Q: The target is a bacterial thioesterase domain-containing protein: MARDDGRPAHEMFDRDQASRTLGIALVSAGAGAAVARMRVTADMVNGHGMTHGGYVFLLADTAFALACNAAGPVTVAAGADITFLRPSTEGDELVATAAERASSGRSGVYDVTVTRDGDVIAEFRGRSRVISPGRPA

The starting nanobody, numbered sequentially, is: QVQLVQSGGGLVQAGGSLRLSCAASVRIEDLQSVGWYRQAPGKQRELVADIFYKGYGMYADSGKGRFTISRDNAKNTVYLQMNRLKPEDTAVYYCHALGWPGGGRSAWGQGTQVTVSS

This is the structural model for those sequences.
């Protein structure tokens, strides 16, 4: 019976007040991957009705954190960058899809793609670092 | 670019099952993920299920426990098994692939109708 269902990520997410405040939902997490979603609300848009980039970044960062913590070792962000490709507006449902791209020792690289209706609106790369070792092999 | 060719779908009575297939023109392992969205009339497309390059399957709540995503890497094909179908599952189902940054961004299949009669 596989127990690799992303329980550490779910437990971390249950304590994530920032995500709860924004209505970010965890769709699934496990095996170095995660999907999270967020509906753009009126509180998230600028005077032109476009989503402030910081909310798109936070959604992507949440998916990144879930992906890199899914296996259990405590893992934090060491850096990240985002490229905004298309705007979004109130009422849009944004989906962040995070997956491990590479790892070496305690360091990892994760790509997160943010989509609206399946079409890409932003690309995010997170660099992670394990700060609490997992169980010995 | 990535080509996605769908098959399966059709009309089924509530409680029945269908299997959707999606064949990709590239290796599934070279894509970040492949999965399905669905769109009911008058609604936005919504994610249904996704399978990542290492084989991990992910499910939206609407089909969790009823739907199973799987793949056959030798045939570059992803499958969505849909069991205990409900009229609310009636929609056009679109295969969707998400590429790594720099490779290809996303691709859509042609869509297939799934209709569940009550």
């Amino acid at each position: 019976m596989a127990r690799d269902d992303g329980r550490p990520a779910h437990e971390m997410f249950d304590r994530d007040q920032a995500s709860r405040t924004l209505g970010i939902a965890l769709v699934s997490a496990g095996a170095g991957a995660a999907v999270a979603r967020m509906r753009v609300t009126a509180d998230m848009v600028n005077g032109h009705g476009m989503t402030h980039g910081g909310y798109v970044f936070l959604l992507a960062d949440t998916a990144f954190a879930l992906a890199c913590n899914a296996a259990g070792p405590v893992t934090v962000a060491a850096g990240a960058d985002i490229t905004f490709l298309r705007p979004s507006t109130e009422g849009d449902e944004l989906v962040a899809t995070a997956a491990e791209r590479a790892s070496s020792g305690r360091s990892g690289v994760y790509d997160v793609t943010v989509t609206r209706d399946g079409d890409v609106i932003a690309e995010f790369r997170g660099r992670s670092r394990v700060i609490s070792p997992g169980r010995p092999a | 670019q990535v080509q996605l060719v769908q098959s399966g779908g059709g009309l089924v009575q509530a409680g029945g099952s269908l299997r959707l297939s999606c064949a990709a023109s590239v290796r599934i392992e070279d894509l970040q993920s492949v999965g399905w969205y669905r769109q009911a009339p008058g609604k936005q497309r919504e994610l249904v299920a996704d399978i990542f390059y290492k084989g991990y399957g992910m499910y939206a709540d609407s089909g969790k426990g009823r739907f199973t995503i799987s793949r056959d890497n030798a045939k570059n094909t992803v499958y969505l098994q849909m069991n205990r179908l409900k009229p609310e599952d009636t929609a056009v189902y679109y295969c969707h692939a998400l590429g790594w940054p720099g490779g290809g961004r996303s691709a859509w299949g042609q869509g297939t109708q799934v209709t569940v009669s009550s």

All structures and binding changes here are computed predictions, not laboratory measurements.

After R105K, how well does this binder bind?

A: Probably about as well as before. R105, in the binder's CDR3, only grazes target V120, and lysine makes no lasting contact. Exchanging one long, positive side chain for another seems to matter little at the fringe of the interface. The starting design remains the parent.

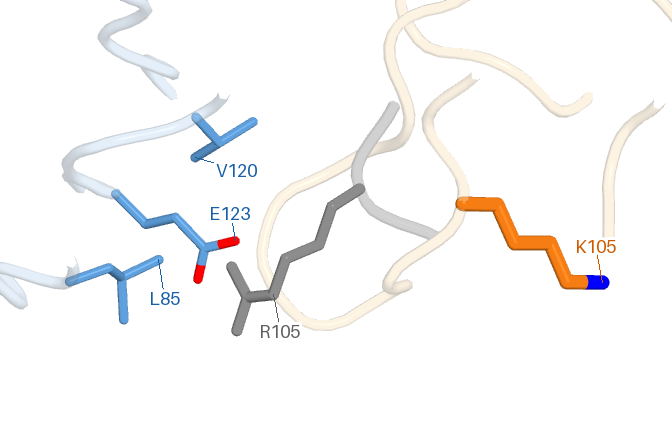
R105K near target L85, V120 and E123, with the old side chain gray, the new one orange and target residues blue. Each close-up shows one of several predicted models, with close polar atoms joined by dashes; the text follows the consensus of the predictions, so the two can differ.

Q: Does the W100N variant gain or lose affinity compared with the parent?

A: It is predicted to lose affinity. The CDR3 tryptophan lies against target A99, R101 and D111, whereas asparagine finds no stable partner. Binder P101 also loses contact with target E123, and binder W108 with target D117. A small amide probably cannot replace the broad ring that covers this patch, so W100 stays.

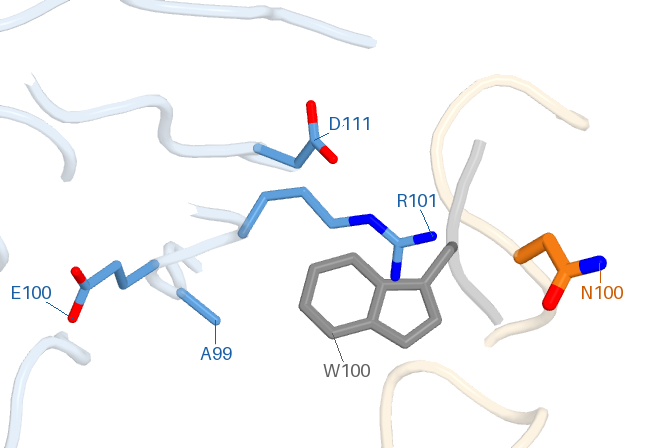
W100N with target A99, E100, R101 and D111.

Q: Does Q32M make the binder–target association less stable?

A: No, the predicted association becomes more stable. Q32, in CDR1, forms a hydrogen bond with the backbone of target D111. Methionine gives that up and rests along the target strand at T97, A98 and A99. These short side chains offer a largely nonpolar surface, which likely suits a flexible, hydrophobic residue better than an amide. The Q32M variant becomes the parent.

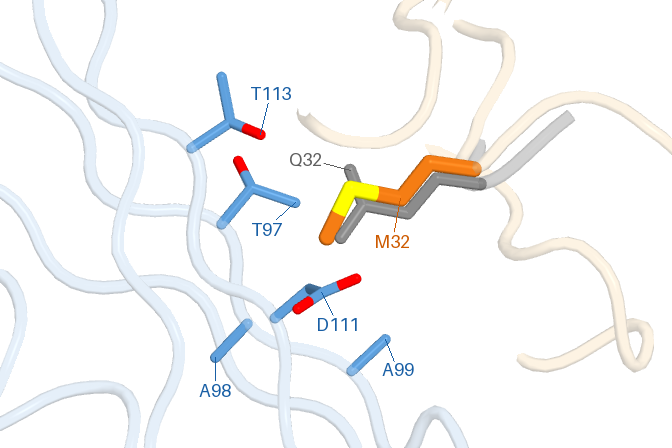
Q32M with target T97, A98, A99, D111 and T113.

Q: How well does the binder bind after S106I?

A: Probably less well than the parent. The CDR3 serine only brushes target G118 and D119, while isoleucine settles against target V120. Binder K54 also gains a salt bridge with target E100, and binder Y56 a hydrogen bond to target S28. These additions look helpful, so the contacts do not explain the decline. Serine is retained.

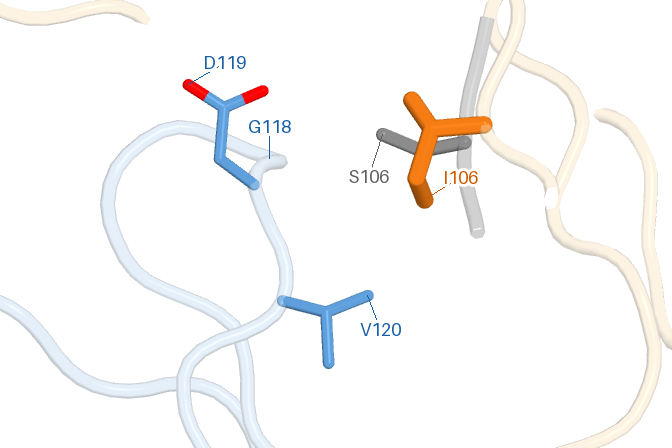
S106I beside target G118, D119 and V120.

Q: Is affinity gained or lost with F52H?

A: The prediction is a loss. F52, in CDR2, covers target A33, V35, T97 and A99. Histidine keeps the alanines but misses V35 and T97, and binder M58 loses contact with target A29. A smaller, more polar ring seems a poorer match for this mostly hydrophobic patch, and the parent keeps phenylalanine.

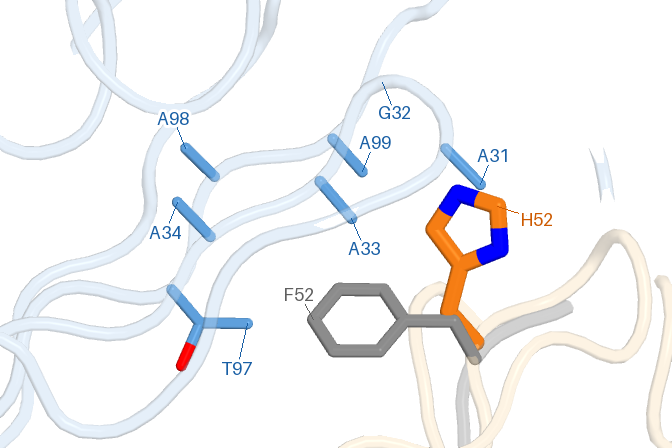
F52H with target A33, A34, T97, A98 and A99.

Q: Does S33D destabilize the complex?

A: Yes, it is predicted to be much less stable. The CDR1 serine has only a glancing contact with target T97, yet with aspartate the binder cannot be placed reliably. A charge may be unwelcome beside the hydrophobic contacts of binder M32, but the serine's own contact says little about why. S33 stays.

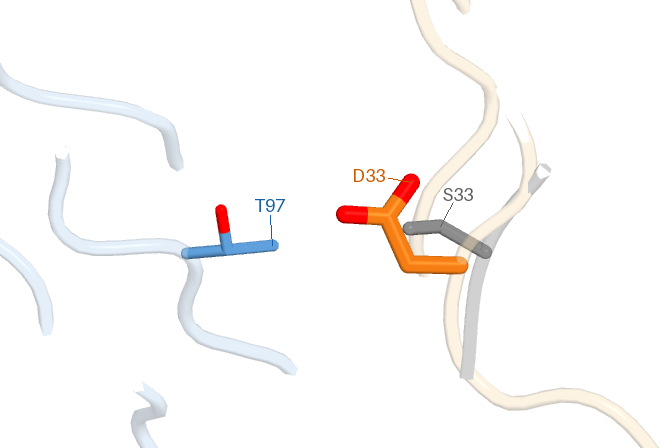
S33D near target T97, with the variant laid onto the parent's pose.

Q: After Y59G, how good is binding?

A: Probably weaker than before. Y59, in CDR2, lightly touches target V27 and S28, and glycine retains only a faint contact with V27. So little is lost directly that the cause may lie within the binder, where the tyrosine could support this stretch of chain. The substitution is dropped.

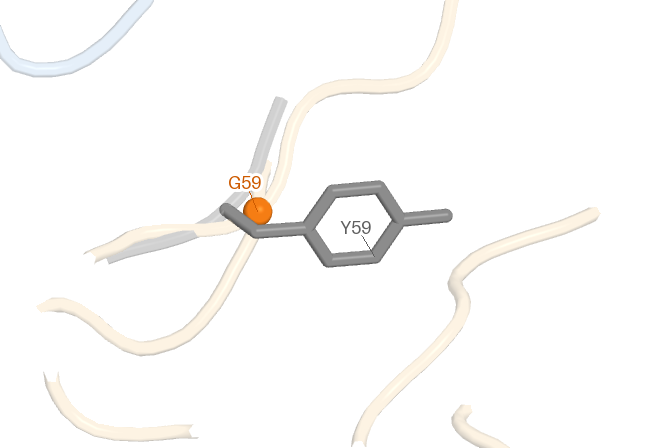
Y59G, with no target residue close enough to be drawn.

Q: Does Y59R raise or lower affinity?

A: It lowers predicted affinity sharply. In place of the tyrosine's light contact with target V27 and S28, arginine leaves the binding arrangement uncertain. Since both glycine and a long, charged side chain fall short, the aromatic ring itself may matter, although the contacts cannot show how. Y59 remains.

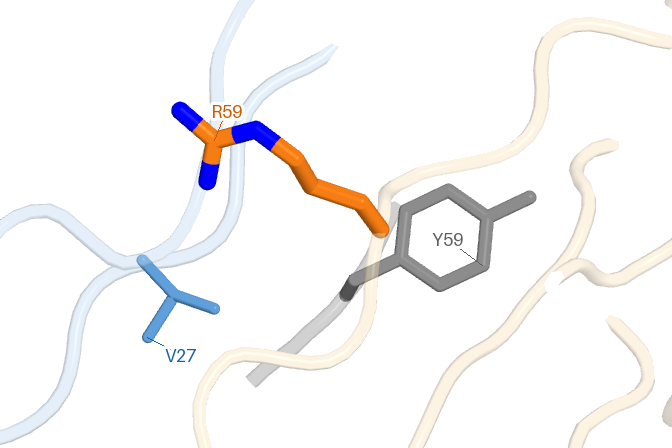
Y59R near target V27, with the variant laid onto the parent's pose.

Q: Is the association less stable with F52Y?

A: Yes, far less stable in the prediction. Tyrosine still meets target A33 and A99 but loses the phenylalanine's contacts with V35 and T97. Its hydroxyl may be hard to accommodate on this tight, nonpolar surface. Histidine keeps the same partners at a smaller cost, so contacts alone do not account for the size of the drop. The parent is unchanged.

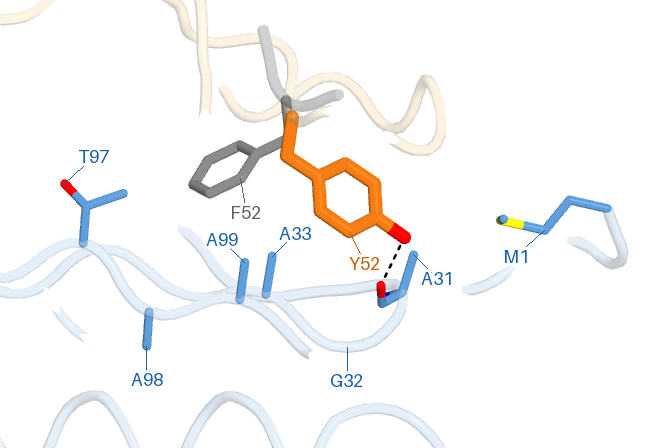
F52Y with target A31, G32, A33, T97, A98 and A99.

Q: How well does the M32S variant bind?

A: Probably far less well than the parent. Methionine spans target T97, A98 and A99, while serine holds no consistent contact. Taken with the original glutamine, this suggests that the position benefits from both reach and hydrophobic character. M32 is kept.

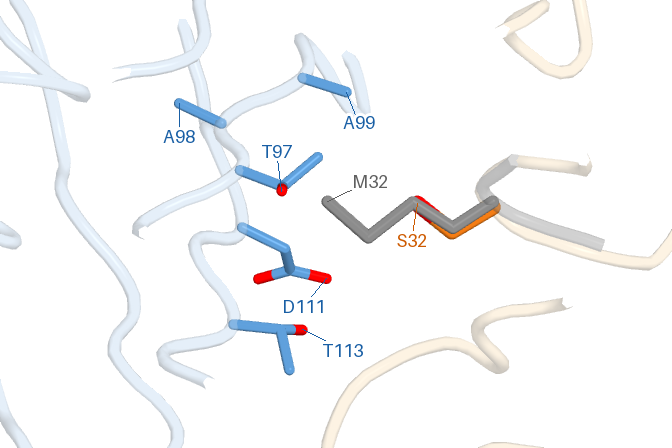
M32S with target T97, A98, A99, D111 and T113.

Q: Does the binder gain or lose affinity with S33G?

A: It is expected to lose a great deal. Serine scarcely reaches target T97, but removing its side chain leaves no dependable binding pose. Aspartate has the same effect, so unwanted charge cannot be the whole story at this position. Serine may help shape CDR1 and position its neighbor M32, and it stays.

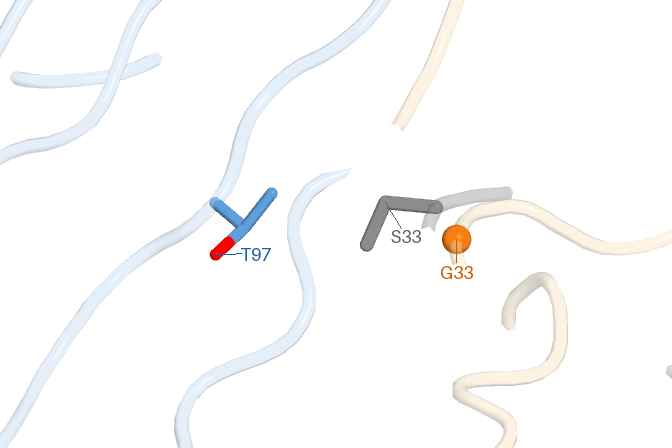
S33G near target T97.

Q: Does F52D weaken the association?

A: Yes, the predicted weakening is large. Phenylalanine sits on target A33, V35, T97 and A99, whereas the aspartate variant has no convincing placement. Removing the ring and bringing a charge to a nonpolar patch are both likely to be costly. Histidine, tyrosine and aspartate are all more polar than phenylalanine, which remains in the parent.

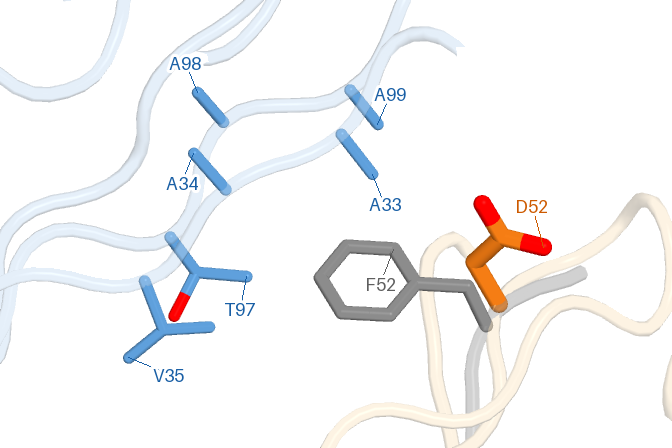
F52D with target A33, A34, V35, T97, A98 and A99.

Q: After W100H, how well does the nanobody bind?

A: Probably less well than before. Histidine lies against target R101 and forms a hydrogen bond with it, but gives up the tryptophan's contacts with target A99 and D111. Binder F52 also slips off target V35. As with asparagine, a smaller, more polar side chain seems unable to make up for the lost coverage. W100 is retained.

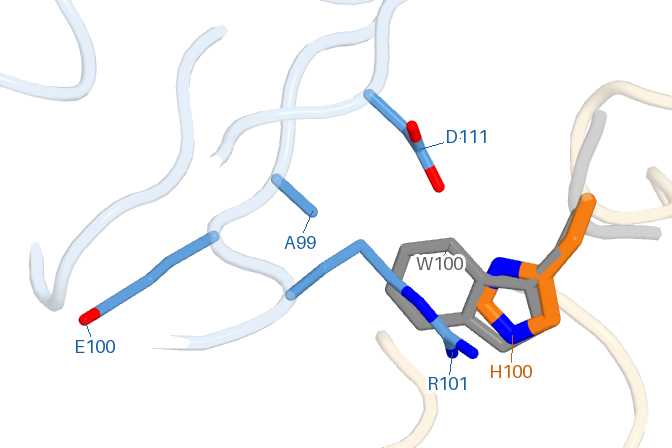
W100H with target A99, E100, R101 and D111.

Q: Does the L98Y variant gain or lose affinity?

A: It suffers a large predicted loss. The CDR3 leucine nestles against target T97 and T113, and with tyrosine the complex cannot be modelled with confidence. The space over these threonines may fit a compact aliphatic side chain but not a long, rigid ring. Leucine stays.

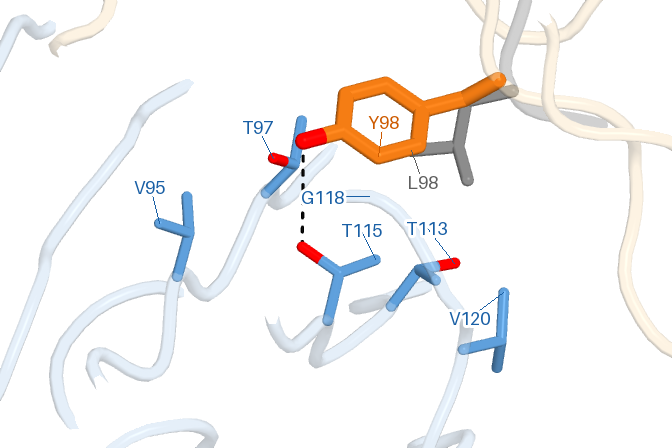
L98Y with target V95, T97, T113, T115, G118 and V120.

Q: Does M58L make the complex less stable?

A: No, it is predicted to become more stable. M58, in CDR2, contacts target S28, A29, A33, A34 and V35, and leucine keeps all but V35. Binder F52 also leaves that valine, while the binder's framework L47 takes it up. Framework W108 gains a hydrogen bond to the backbone of target D117. The shorter, branched side chain may let the binder seat more snugly. This variant, Q32M+M58L, becomes the parent.

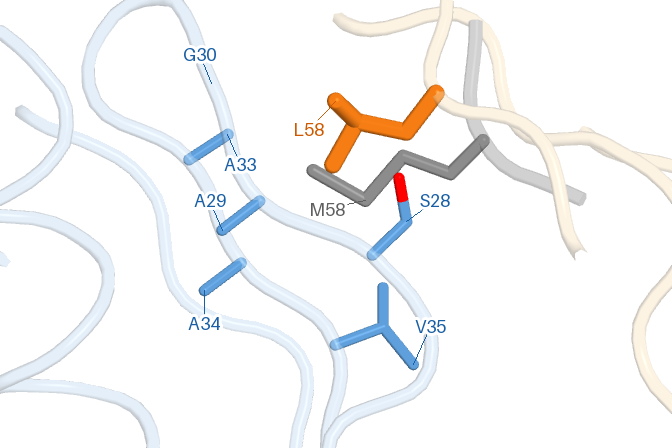
M58L with target S28, A29, G30, A33, A34 and V35.

Q: With S106I on this new parent, how well does the binder bind?

A: Probably less well. Here the serine forms a hydrogen bond with the backbone of target G118, which isoleucine trades for contact with target D119 and V120. Binder L47 loses target V35, and binder W108 loses both its packing and its hydrogen bond at target D117. Binder F52 regains V35 and binder Y56 bonds to the backbone of target A29, evidently without compensating. Isoleucine falls short on both parents, perhaps because its bulk shifts the binder beside this target loop. S106 is kept.

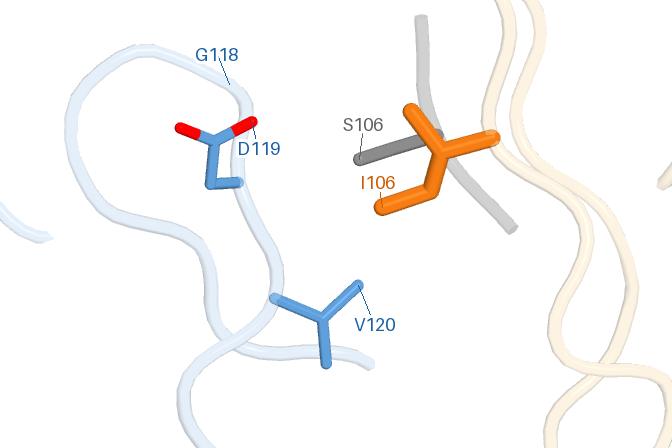
S106I beside target G118, D119 and V120.

Q: Is affinity gained or lost after P101E?

A: Much of the predicted affinity is lost. The CDR3 proline rests on target D111 and E123, while glutamate only skims E123, and binder M32 loses target A98. A negative charge is probably repelled by those acidic residues, and the loop may also miss proline's rigidity. P101 stays.

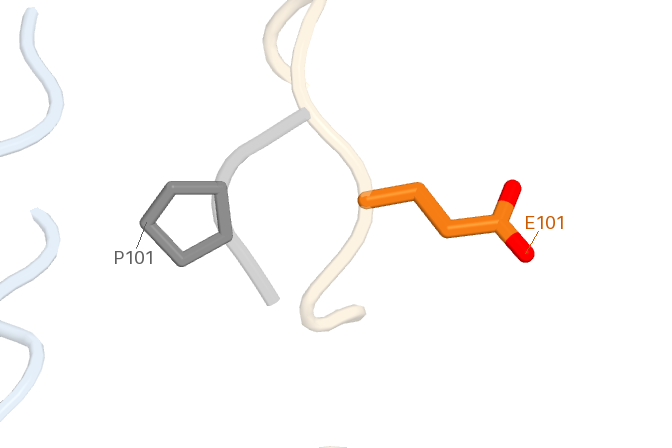
P101E, with the parent laid onto the variant's pose and no target residue close enough to be drawn.

Q: Which design is best overall?

A: Q32M+M58L is predicted to bind far better than the starting design, although confidence in its modelled interface is only moderate. Its sequence is: QVQLVQSGGGLVQAGGSLRLSCAASVRIEDLMSVGWYRQAPGKQRELVADIFYKGYGLYADSGKGRFTISRDNAKNTVYLQMNRLKPEDTAVYYCHALGWPGGGRSAWGQGTQVTVSS

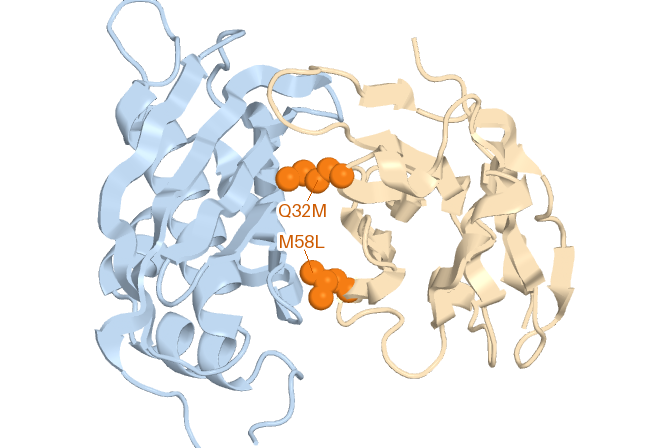
The final complex, with the target pale blue, the binder pale orange and the side chains that differ from the start as orange spheres.

Q: What does this target want from a binder?

A: The predictions favor well-fitted hydrophobic side chains across its strands. On the binder, that means a long, flexible methionine at 32 over target T97 to A99, and phenylalanine at 52 over target A33, T97 and A99. Leucine suits both 58, against target S28, A29, A33 and A34, and 98, against target T97 and T113. In CDR3, the broad ring of W100 covers target A99, R101 and D111, while P101 sits on target D111 and E123.

Polar contacts complete the modelled interface. Binder H96, S106 and W108 form hydrogen bonds with the backbone of the target's D117–G118 loop, and binder R45 makes a salt bridge with D117. Of these binder positions, only 106 is varied, and serine is preferred to isoleucine. Binder S33 and Y59 are also worth keeping despite their sparse contacts, whereas 105 accepts either arginine or lysine.

The predictions argue against smaller or more polar replacements at binder positions 32, 52 and 100, tyrosine at 98, and an acidic residue at 101 facing the target's own acids. They favor fit over added contacts: a new hydrogen bond at 100 or new packing at 106 accompanies weaker predicted binding, while giving up a hydrogen bond for nonpolar coverage at 32 strengthens it.